The target is a LysR family transcriptional regulator from Eubacteriales, possibly a single domain of it.

Target sequence: MVKPMMTVDDVAEVLAYSKSHSYKIIERLNKELESKGYLTRPGMISRKYFYERTGLEMPPEEKGGTANEG

Starting binder: SAERRRVLRGIRIVFFAIAPDLRRAGVSEADLRRGYNRAQRNARAAKSFGPSPRNEVGEQLEKMVDDFHRRGLITDAQETAAIVAIAVQVRALP

A model of the two together, with the target as the first chain:
């Protein structure tokens, strides 16, 4: 099962951004989700929403449903 | 310096990638030009670039977008869209 939530470290790796900038991205996306009535957690963002909102393509390993133990 | 040149080029690349969205949101050409020039001026004057040149590009353009929002030129949703677009474009920089 693919992780449904991304951490700051996950986002920083995907965006090649600092943790500080990545945290700000998560914070803004969560504010958007909250405005739509969703509950959120600081420092974590829905994987589905992150890829939907950024327009980036989810890596094949995440689409295949295979957990990466690395 | 080579890092400063990379930041200045990155600001230009990312700004022109996101400018159509900001224009569509209603930001005037004059405000876009002033925001761009300020971002470039700040990067020229900076003594360091934090974690990396890429992060400085993001920082300067985020400041520009935040200023547009504070001045009521764009909505919360438009600001978030621009901040996300900046991150995606910074990721694509060489």
């Amino acid at each position: 099962m693919v992780k449904p939530m991304m951490t700051v470290d996950d986002v920083a790796e995907v965006l090649a951004y600092s943790k500080s900038h990545s945290y700000k991205i998560i914070e803004r996306l969560n504010k958007e989700l909250e405005s739509k009535g969703y509950l959120t957690r600081p420092g974590m963002i829905s994987r589905k929403y992150f890829y939907e909102r950024t327009g980036l393509e989810m890596p094949p390993e995440e689409k295949g449903g295979t957990a990466n133990e690395g | 310096s080579a890092e400063r040149r990379r930041v200045l080029r990155g600001i230009r690349i990312v700004f022109f990638a996101i400018a159509p969205d900001l224009r569509r949101a209603g930001v005037s050409e004059a405000d876009l030009r002033r925001g761009y020039n300020r971002a470039q001026r700040n990067a020229r004057a900076a003594k360091s670039f934090g974690p990396s040149p890429r992060n400085e590009v993001g920082e300067q353009l985020e400041k520009m977008v935040d200023d547009f929002h504070r001045r009521g030129l764009i909505t919360d949703a438009q600001e978030t869209a621009a901040i996300v677009a900046i991150a995606v474009q910074v990721r694509a920089l060489p």

All structures and binding effects described here were predicted by computation, not measured in a laboratory.

## Design 1: E59T/T80H

Against the target, E59T/T80H made for a far worse predicted binder than the starting reference. In helix 3, Glu59 had hydrogen-bonded to target His21, while Thr80 in helix 4 had rested against target Arg28 and Glu32. The mutant could not be placed reliably, so its contacts offered no explanation.

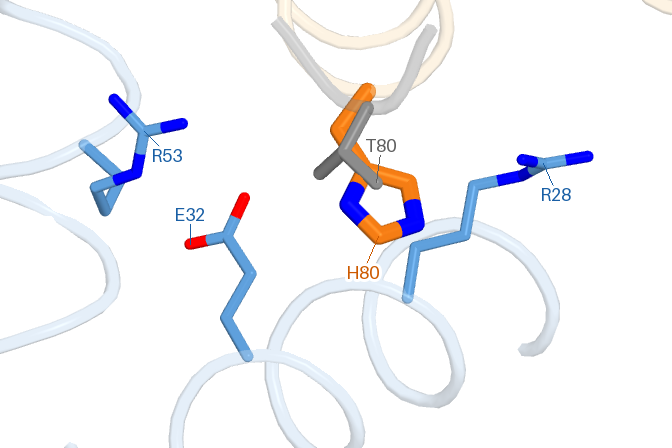
T80H near target Arg28, Glu32 and Arg53, with the old side chain gray, the new one orange and target residues blue. These views use one predicted model apiece and draw its polar contacts as dashes; the text goes by what most predictions agree on, which may be fewer bonds.

## Design 2: P51E

Predicted affinity improved after P51E, and this became the reference. The binder's loop proline had leaned on target Ser18, which the glutamate only grazed. Contacts did not explain the gain; perhaps removing proline let the loop settle more comfortably.

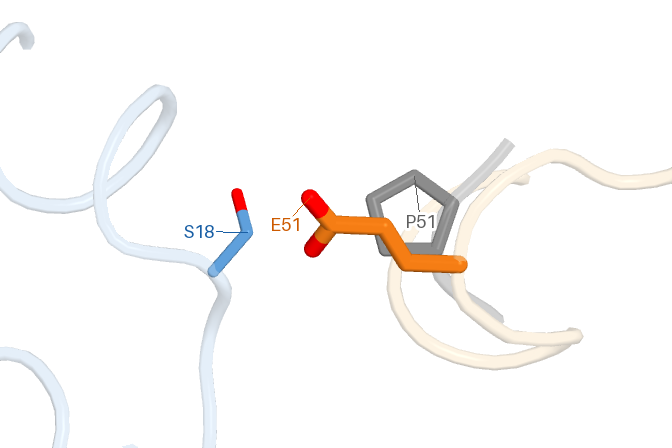
P51E beside target Ser18.

## Design 3: E62R/A81D

With E62R/A81D, modelled binding went down sharply. Arg62 in helix 3 hydrogen-bonded to target His21, but brought its positive charge against target Lys24. Asp81 in helix 4 formed a salt bridge with target Arg53 while approaching the like-charged Glu32. The binder's Asp66 also lost its bridge to target Arg28. Either repulsion could have contributed.

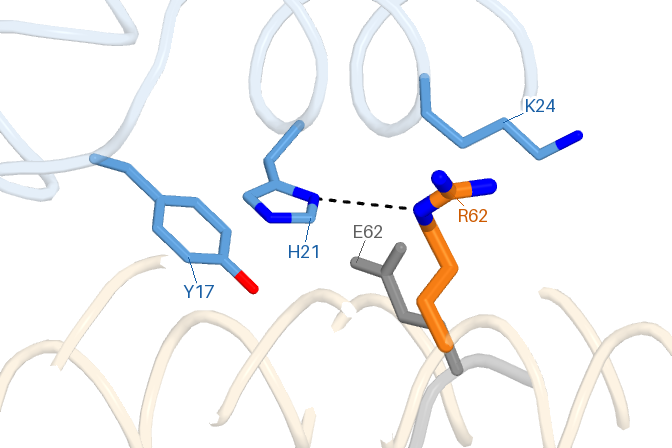
E62R with target Tyr17, His21 and Lys24.

## Design 4: G50K/A81D

With G50K/A81D in place, the binder was predicted to outbind the reference, and both mutations were kept. Loop position 50 made no lasting target contact as either residue. Asp81 again paired with target Arg53 despite nearby Glu32, where alanine had scarcely reached. That bridge was a plausible source of the gain, though it was not isolated, and suspicion for the previous loss shifted to Arg62.

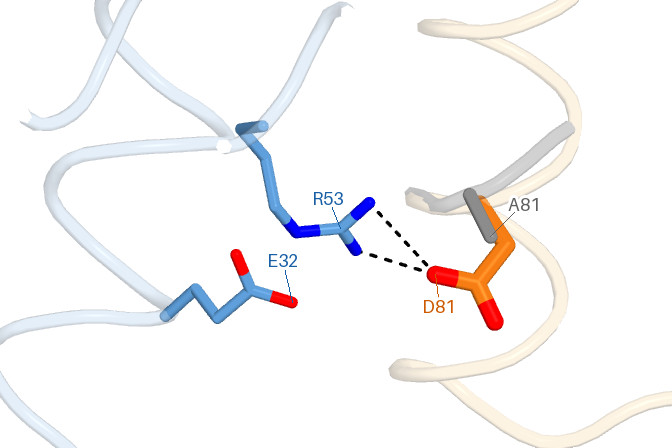
A81D with target Glu32 and Arg53.

## Design 5: D66N

For the D66N variant, computed binding strength persisted, and the reference stayed. Removing this helix 3 charge eliminated salt bridges to target Lys24 and Arg28, and the binder's Glu62 let go of Lys24 too. These pairs apparently added little, perhaps because water competes well for such charges.

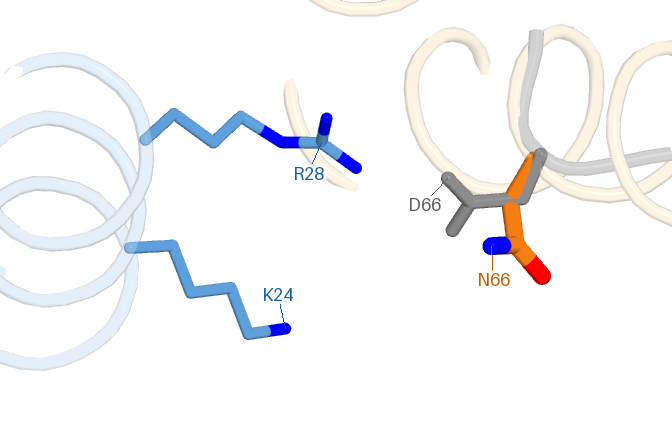
D66N with target Lys24 and Arg28.

## Design 6: E51T/E62L

The E51T/E62L form performed far worse than the reference in the prediction. Thr51 dropped a hydrogen bond that Glu51 had made to target Ser18 in the reference model. Leu62 traded the bridge to target Lys24 for contact with Tyr17 and His21. The binder's Asn55 also lost its bond to the target's Ser18 backbone, and Arg91 left target Leu56, suggesting a shifted fit.

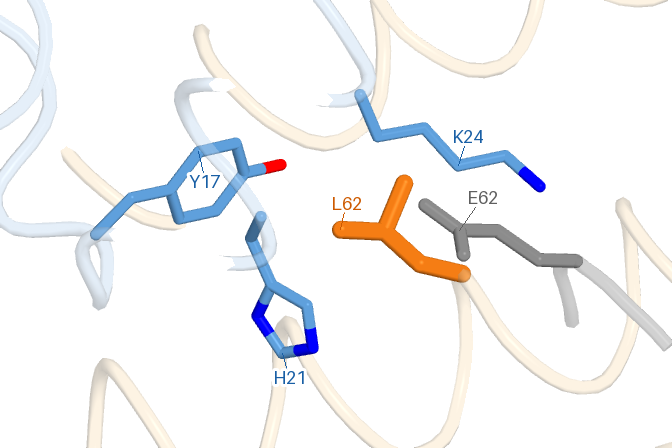
E62L with target Tyr17, His21 and Lys24.

## Design 7: E59D/E79Y

E59D/E79Y made for a better predicted binder and became the reference. The shorter Asp59 gave up the hydrogen bond to target His21. In helix 4, Tyr79 surrendered a salt bridge to target Arg28 but still lay against it, and hydrogen-bonded to Lys24. The binder's Asp76 backbone now bonded to Arg28 and Ile83 met Lys24, although Glu62 lost its bridge there. Tyrosine, with a flat ring and polar tip, plausibly suited these long basic side chains, but neither mutation was tested alone.

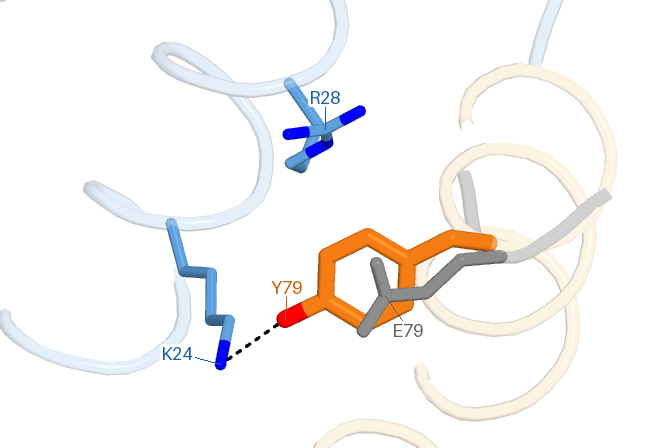
E79Y with target Lys24 and Arg28.

## Design 8: E51L

Expected affinity after E51L was essentially unchanged, so Glu51 stayed. Leucine lost the faint contact with target Ser18, while the binder's Asp59 picked up a hydrogen bond to target His21. The charge at 51 seemed dispensable.

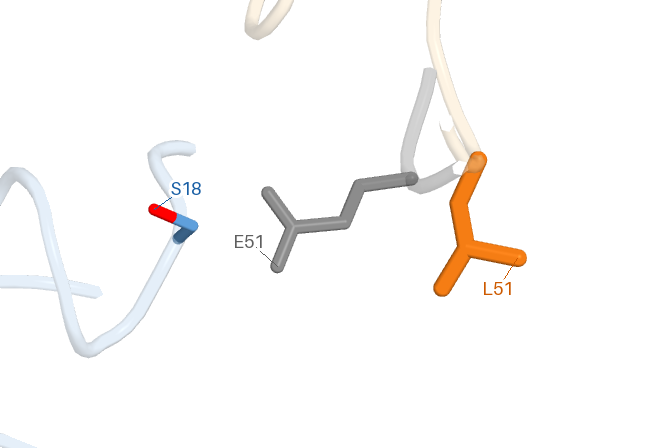
E51L beside target Ser18.

## Design 9: Y79D/A87Y

With Y79D/A87Y, predicted binding fell steeply. Asp79 restored a salt bridge to target Arg28 but forfeited the tyrosine's contacts, and binder Asp76 and Thr80 lost their hydrogen bonds to that arginine. In helix 4, Ala87 had nestled against target Tyr17 and Ile25; tyrosine also reached Leu15 and His21, bonding to the latter's backbone. Its bulk may have displaced the helix.

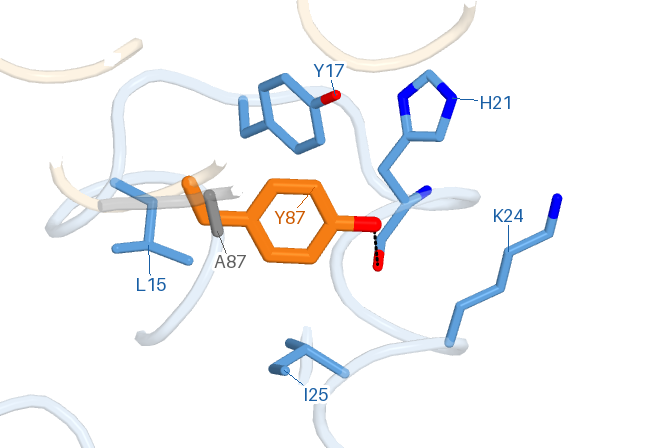
A87Y among target Leu15, Tyr17, His21, Lys24 and Ile25.

## Design 10: N55M/R91V

Carrying N55M/R91V, the binder appeared in the model to fall far short of the reference. Met55 in helix 3 still covered target Tyr17, Ser18 and His21, but could not replace the asparagine's hydrogen bonds to the Ser18 backbone and His21. In helix 4, Val91 kept target Leu15 but lost Leu56 and the arginine's bond to the Val14 backbone. Both probably removed useful polar anchors.

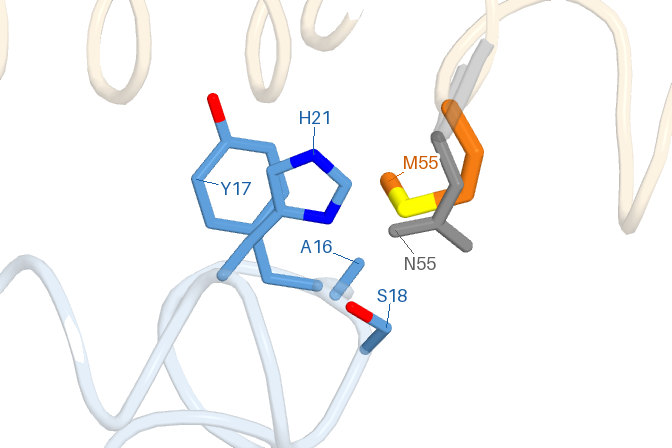
N55M with target Ala16, Tyr17, Ser18 and His21.

## Design 11: A87Y

For A87Y alone, computed binding strength shrank greatly. The ring again spread across target Leu15, Tyr17, His21 and Ile25, while the binder's Asn55 drew away from target Ser18. This mutation was therefore enough for a large loss without Y79D. Despite the added contacts, the site seemed to have room only for something small.

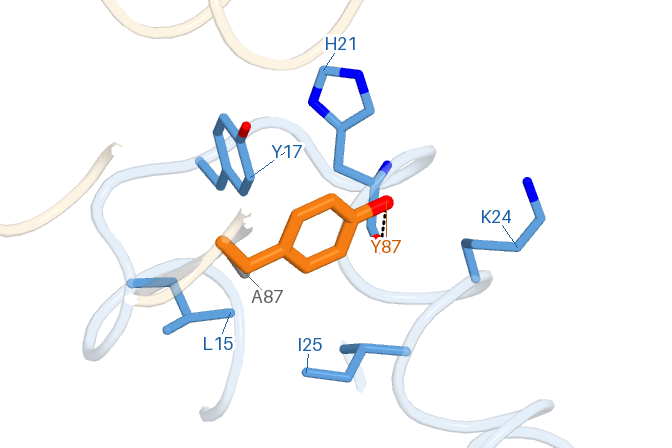
A87Y with target Leu15, Tyr17, His21, Lys24 and Ile25.

## Design 12: N55S/R91A

The N55S/R91A form was predicted to perform far worse than the reference. Ser55 only skimmed target residues Ala16 to Ser18 and His21, without the asparagine's hydrogen bonds. Ala91 retained target Leu15 but lost Val14 and Leu56. Serine was polar yet apparently too short, though the two losses could not be separated.

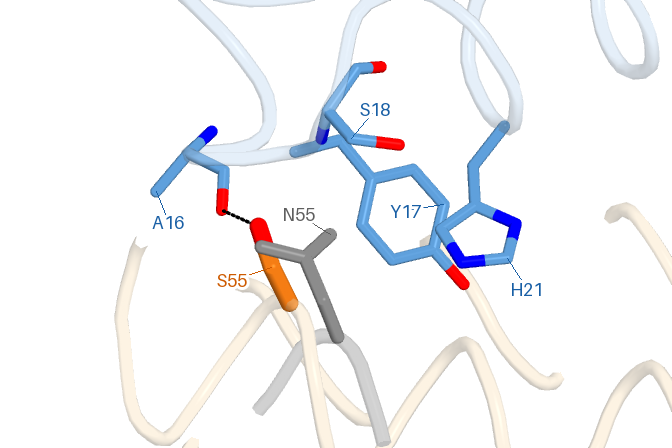
N55S with target Ala16, Tyr17, Ser18 and His21.

## Design 13: E51D

E51D left predicted binding about level, and the reference stood. Aspartate brushed target Ser18 just as glutamate had. Since leucine was also tolerated, the earlier gain here probably owed more to losing proline than to gaining an acid.

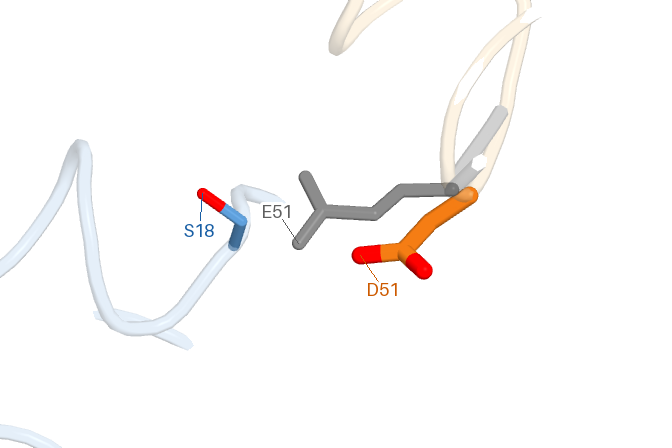
E51D beside target Ser18.

## Design 14: R54K/I83H

Modelled affinity was reduced after R54K/I83H. Lys54 in helix 3 lost a marginal contact with target Tyr17. His83 in helix 4 lay against target Lys24 and Arg28 as isoleucine had, but the binder's Asp66 no longer bridged to Lys24. A polar ring may have suited the hydrocarbon stems of those residues less well, though the contacts gave no clear cause.

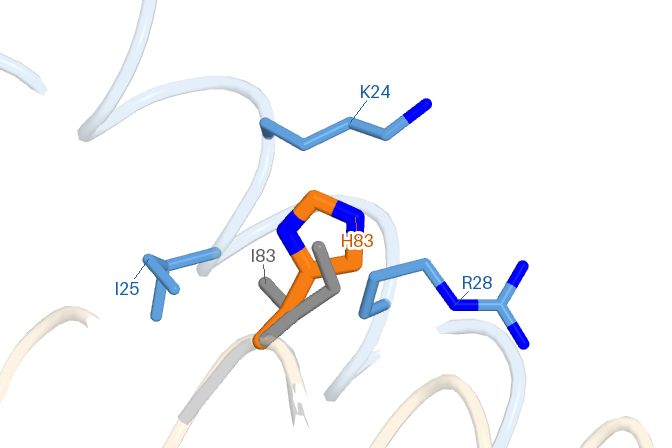
I83H with target Lys24, Ile25 and Arg28.

## Design 15: G58V/E62I

With G58V/E62I, expected binding dropped a long way. In helix 3, Val58 pressed on target Tyr17 and His21, which glycine had hardly met, and Ile62 settled against Lys24. Binder Asn55, Ala87 and Val90 lost their packing with target Ser18, Ile25 and Tyr17, respectively. The β-branched side chains may have wedged the surfaces apart or weakened the helix.

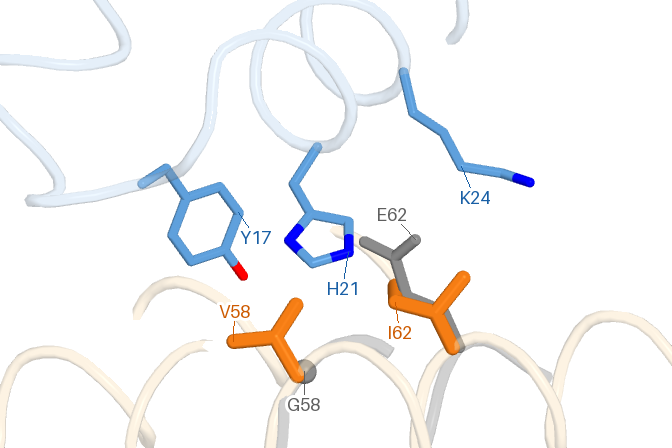
G58V/E62I with target Tyr17, His21 and Lys24.

## Design 16: E51I/R91I

With E51I/R91I in place, the binder was computed to underperform the reference badly. Ile51 made closer contact with target Ser18. Ile91 held target Leu15 but lost Leu56 and the Val14 backbone bond. Given the tolerance at 51, losing Arg91 was the likelier cause.

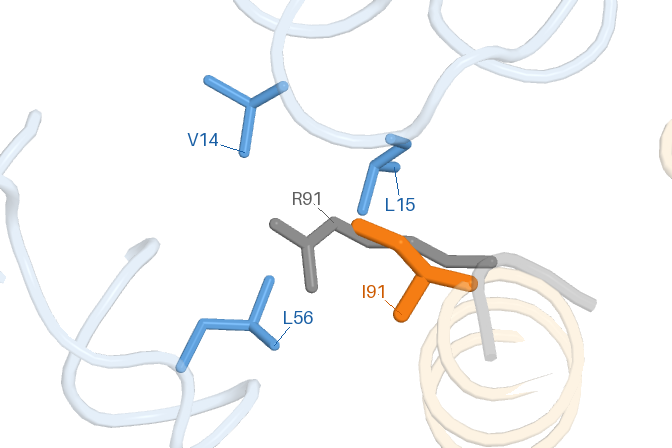
R91I with target Val14, Leu15 and Leu56.

## Design 17: D66R/I86Q

For the D66R/I86Q variant, predicted binding weakened markedly. Arg66 lost the bridge to target Lys24, and binder Tyr79 and Ile83 also parted from that lysine. Gln86 in helix 4 remained, like isoleucine, at the fringe of target Tyr17. Since a neutral residue at 66 had been tolerated, positive charge near a basic patch was a plausible problem, although Gln86 might have unsettled the binder's own packing.

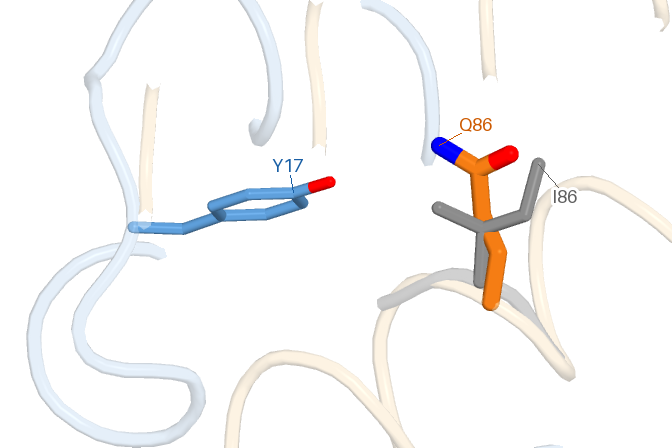
I86Q beside target Tyr17.

## Design 18: D76T

The D76T form performed on a par with the reference in the prediction and was not kept. The backbone hydrogen bond from this helix 4 position to target Arg28 faded to a glancing contact, while binder Glu62 regained its bridge to target Lys24. Either the bond mattered little or the changes offset each other.

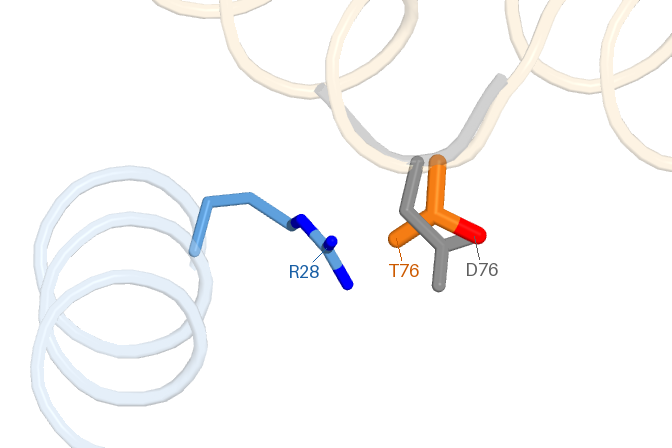
D76T beside target Arg28.

## What the target wants

The best overall was design 7, carrying G50K/P51E/E59D/E79Y/A81D. It had a confidently modelled interface and was predicted to bind far better than the start.

Final binder: SAERRRVLRGIRIVFFAIAPDLRRAGVSEADLRRGYNRAQRNARAAKSFKESPRNEVGDQLEKMVDDFHRRGLITDAQYTDAIVAIAVQVRALP

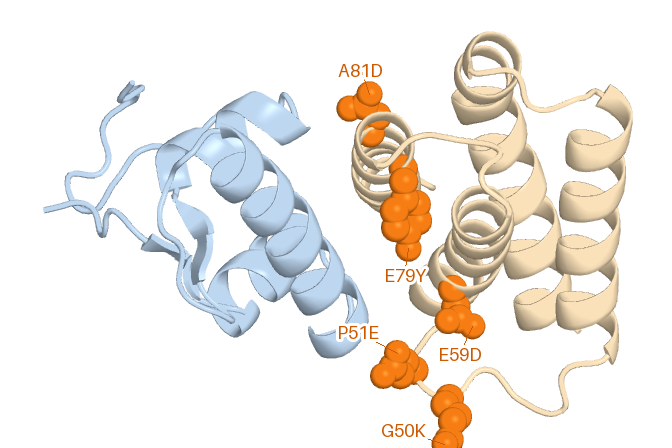
The final complex, with the target pale blue, the binder pale orange and side chains that differ from the start as orange spheres.

The predictions favored a compact, largely nonpolar face on binder helix 4: Ile83 against target Lys24 and Arg28, a small Ala87 against Tyr17 and Ile25, Val84 and Val88 on Thr54, and Val90 on Tyr17. The valines were never varied. Around this face they favored polar side chains with the proper reach: binder Asn55 for target His21 and the Ser18 backbone, and Arg91 for the Val14 backbone and neighboring leucines. Binder Tyr79 and Thr80 engaged the target's Lys24/Arg28 patch, and Asp81 paired with Arg53. Evidence for most of these came from paired mutations.

Binder position 51 did better with glutamate, aspartate or leucine than with proline, and the acids at 66 and 76 were individually dispensable. The predictions argued most directly against bulk at 87. They also disfavored designs with arginine at 62 or 66, hydrophobic replacements at 58 or 62, or Asn55 and Arg91 replaced by residues that lost their hydrogen bonds.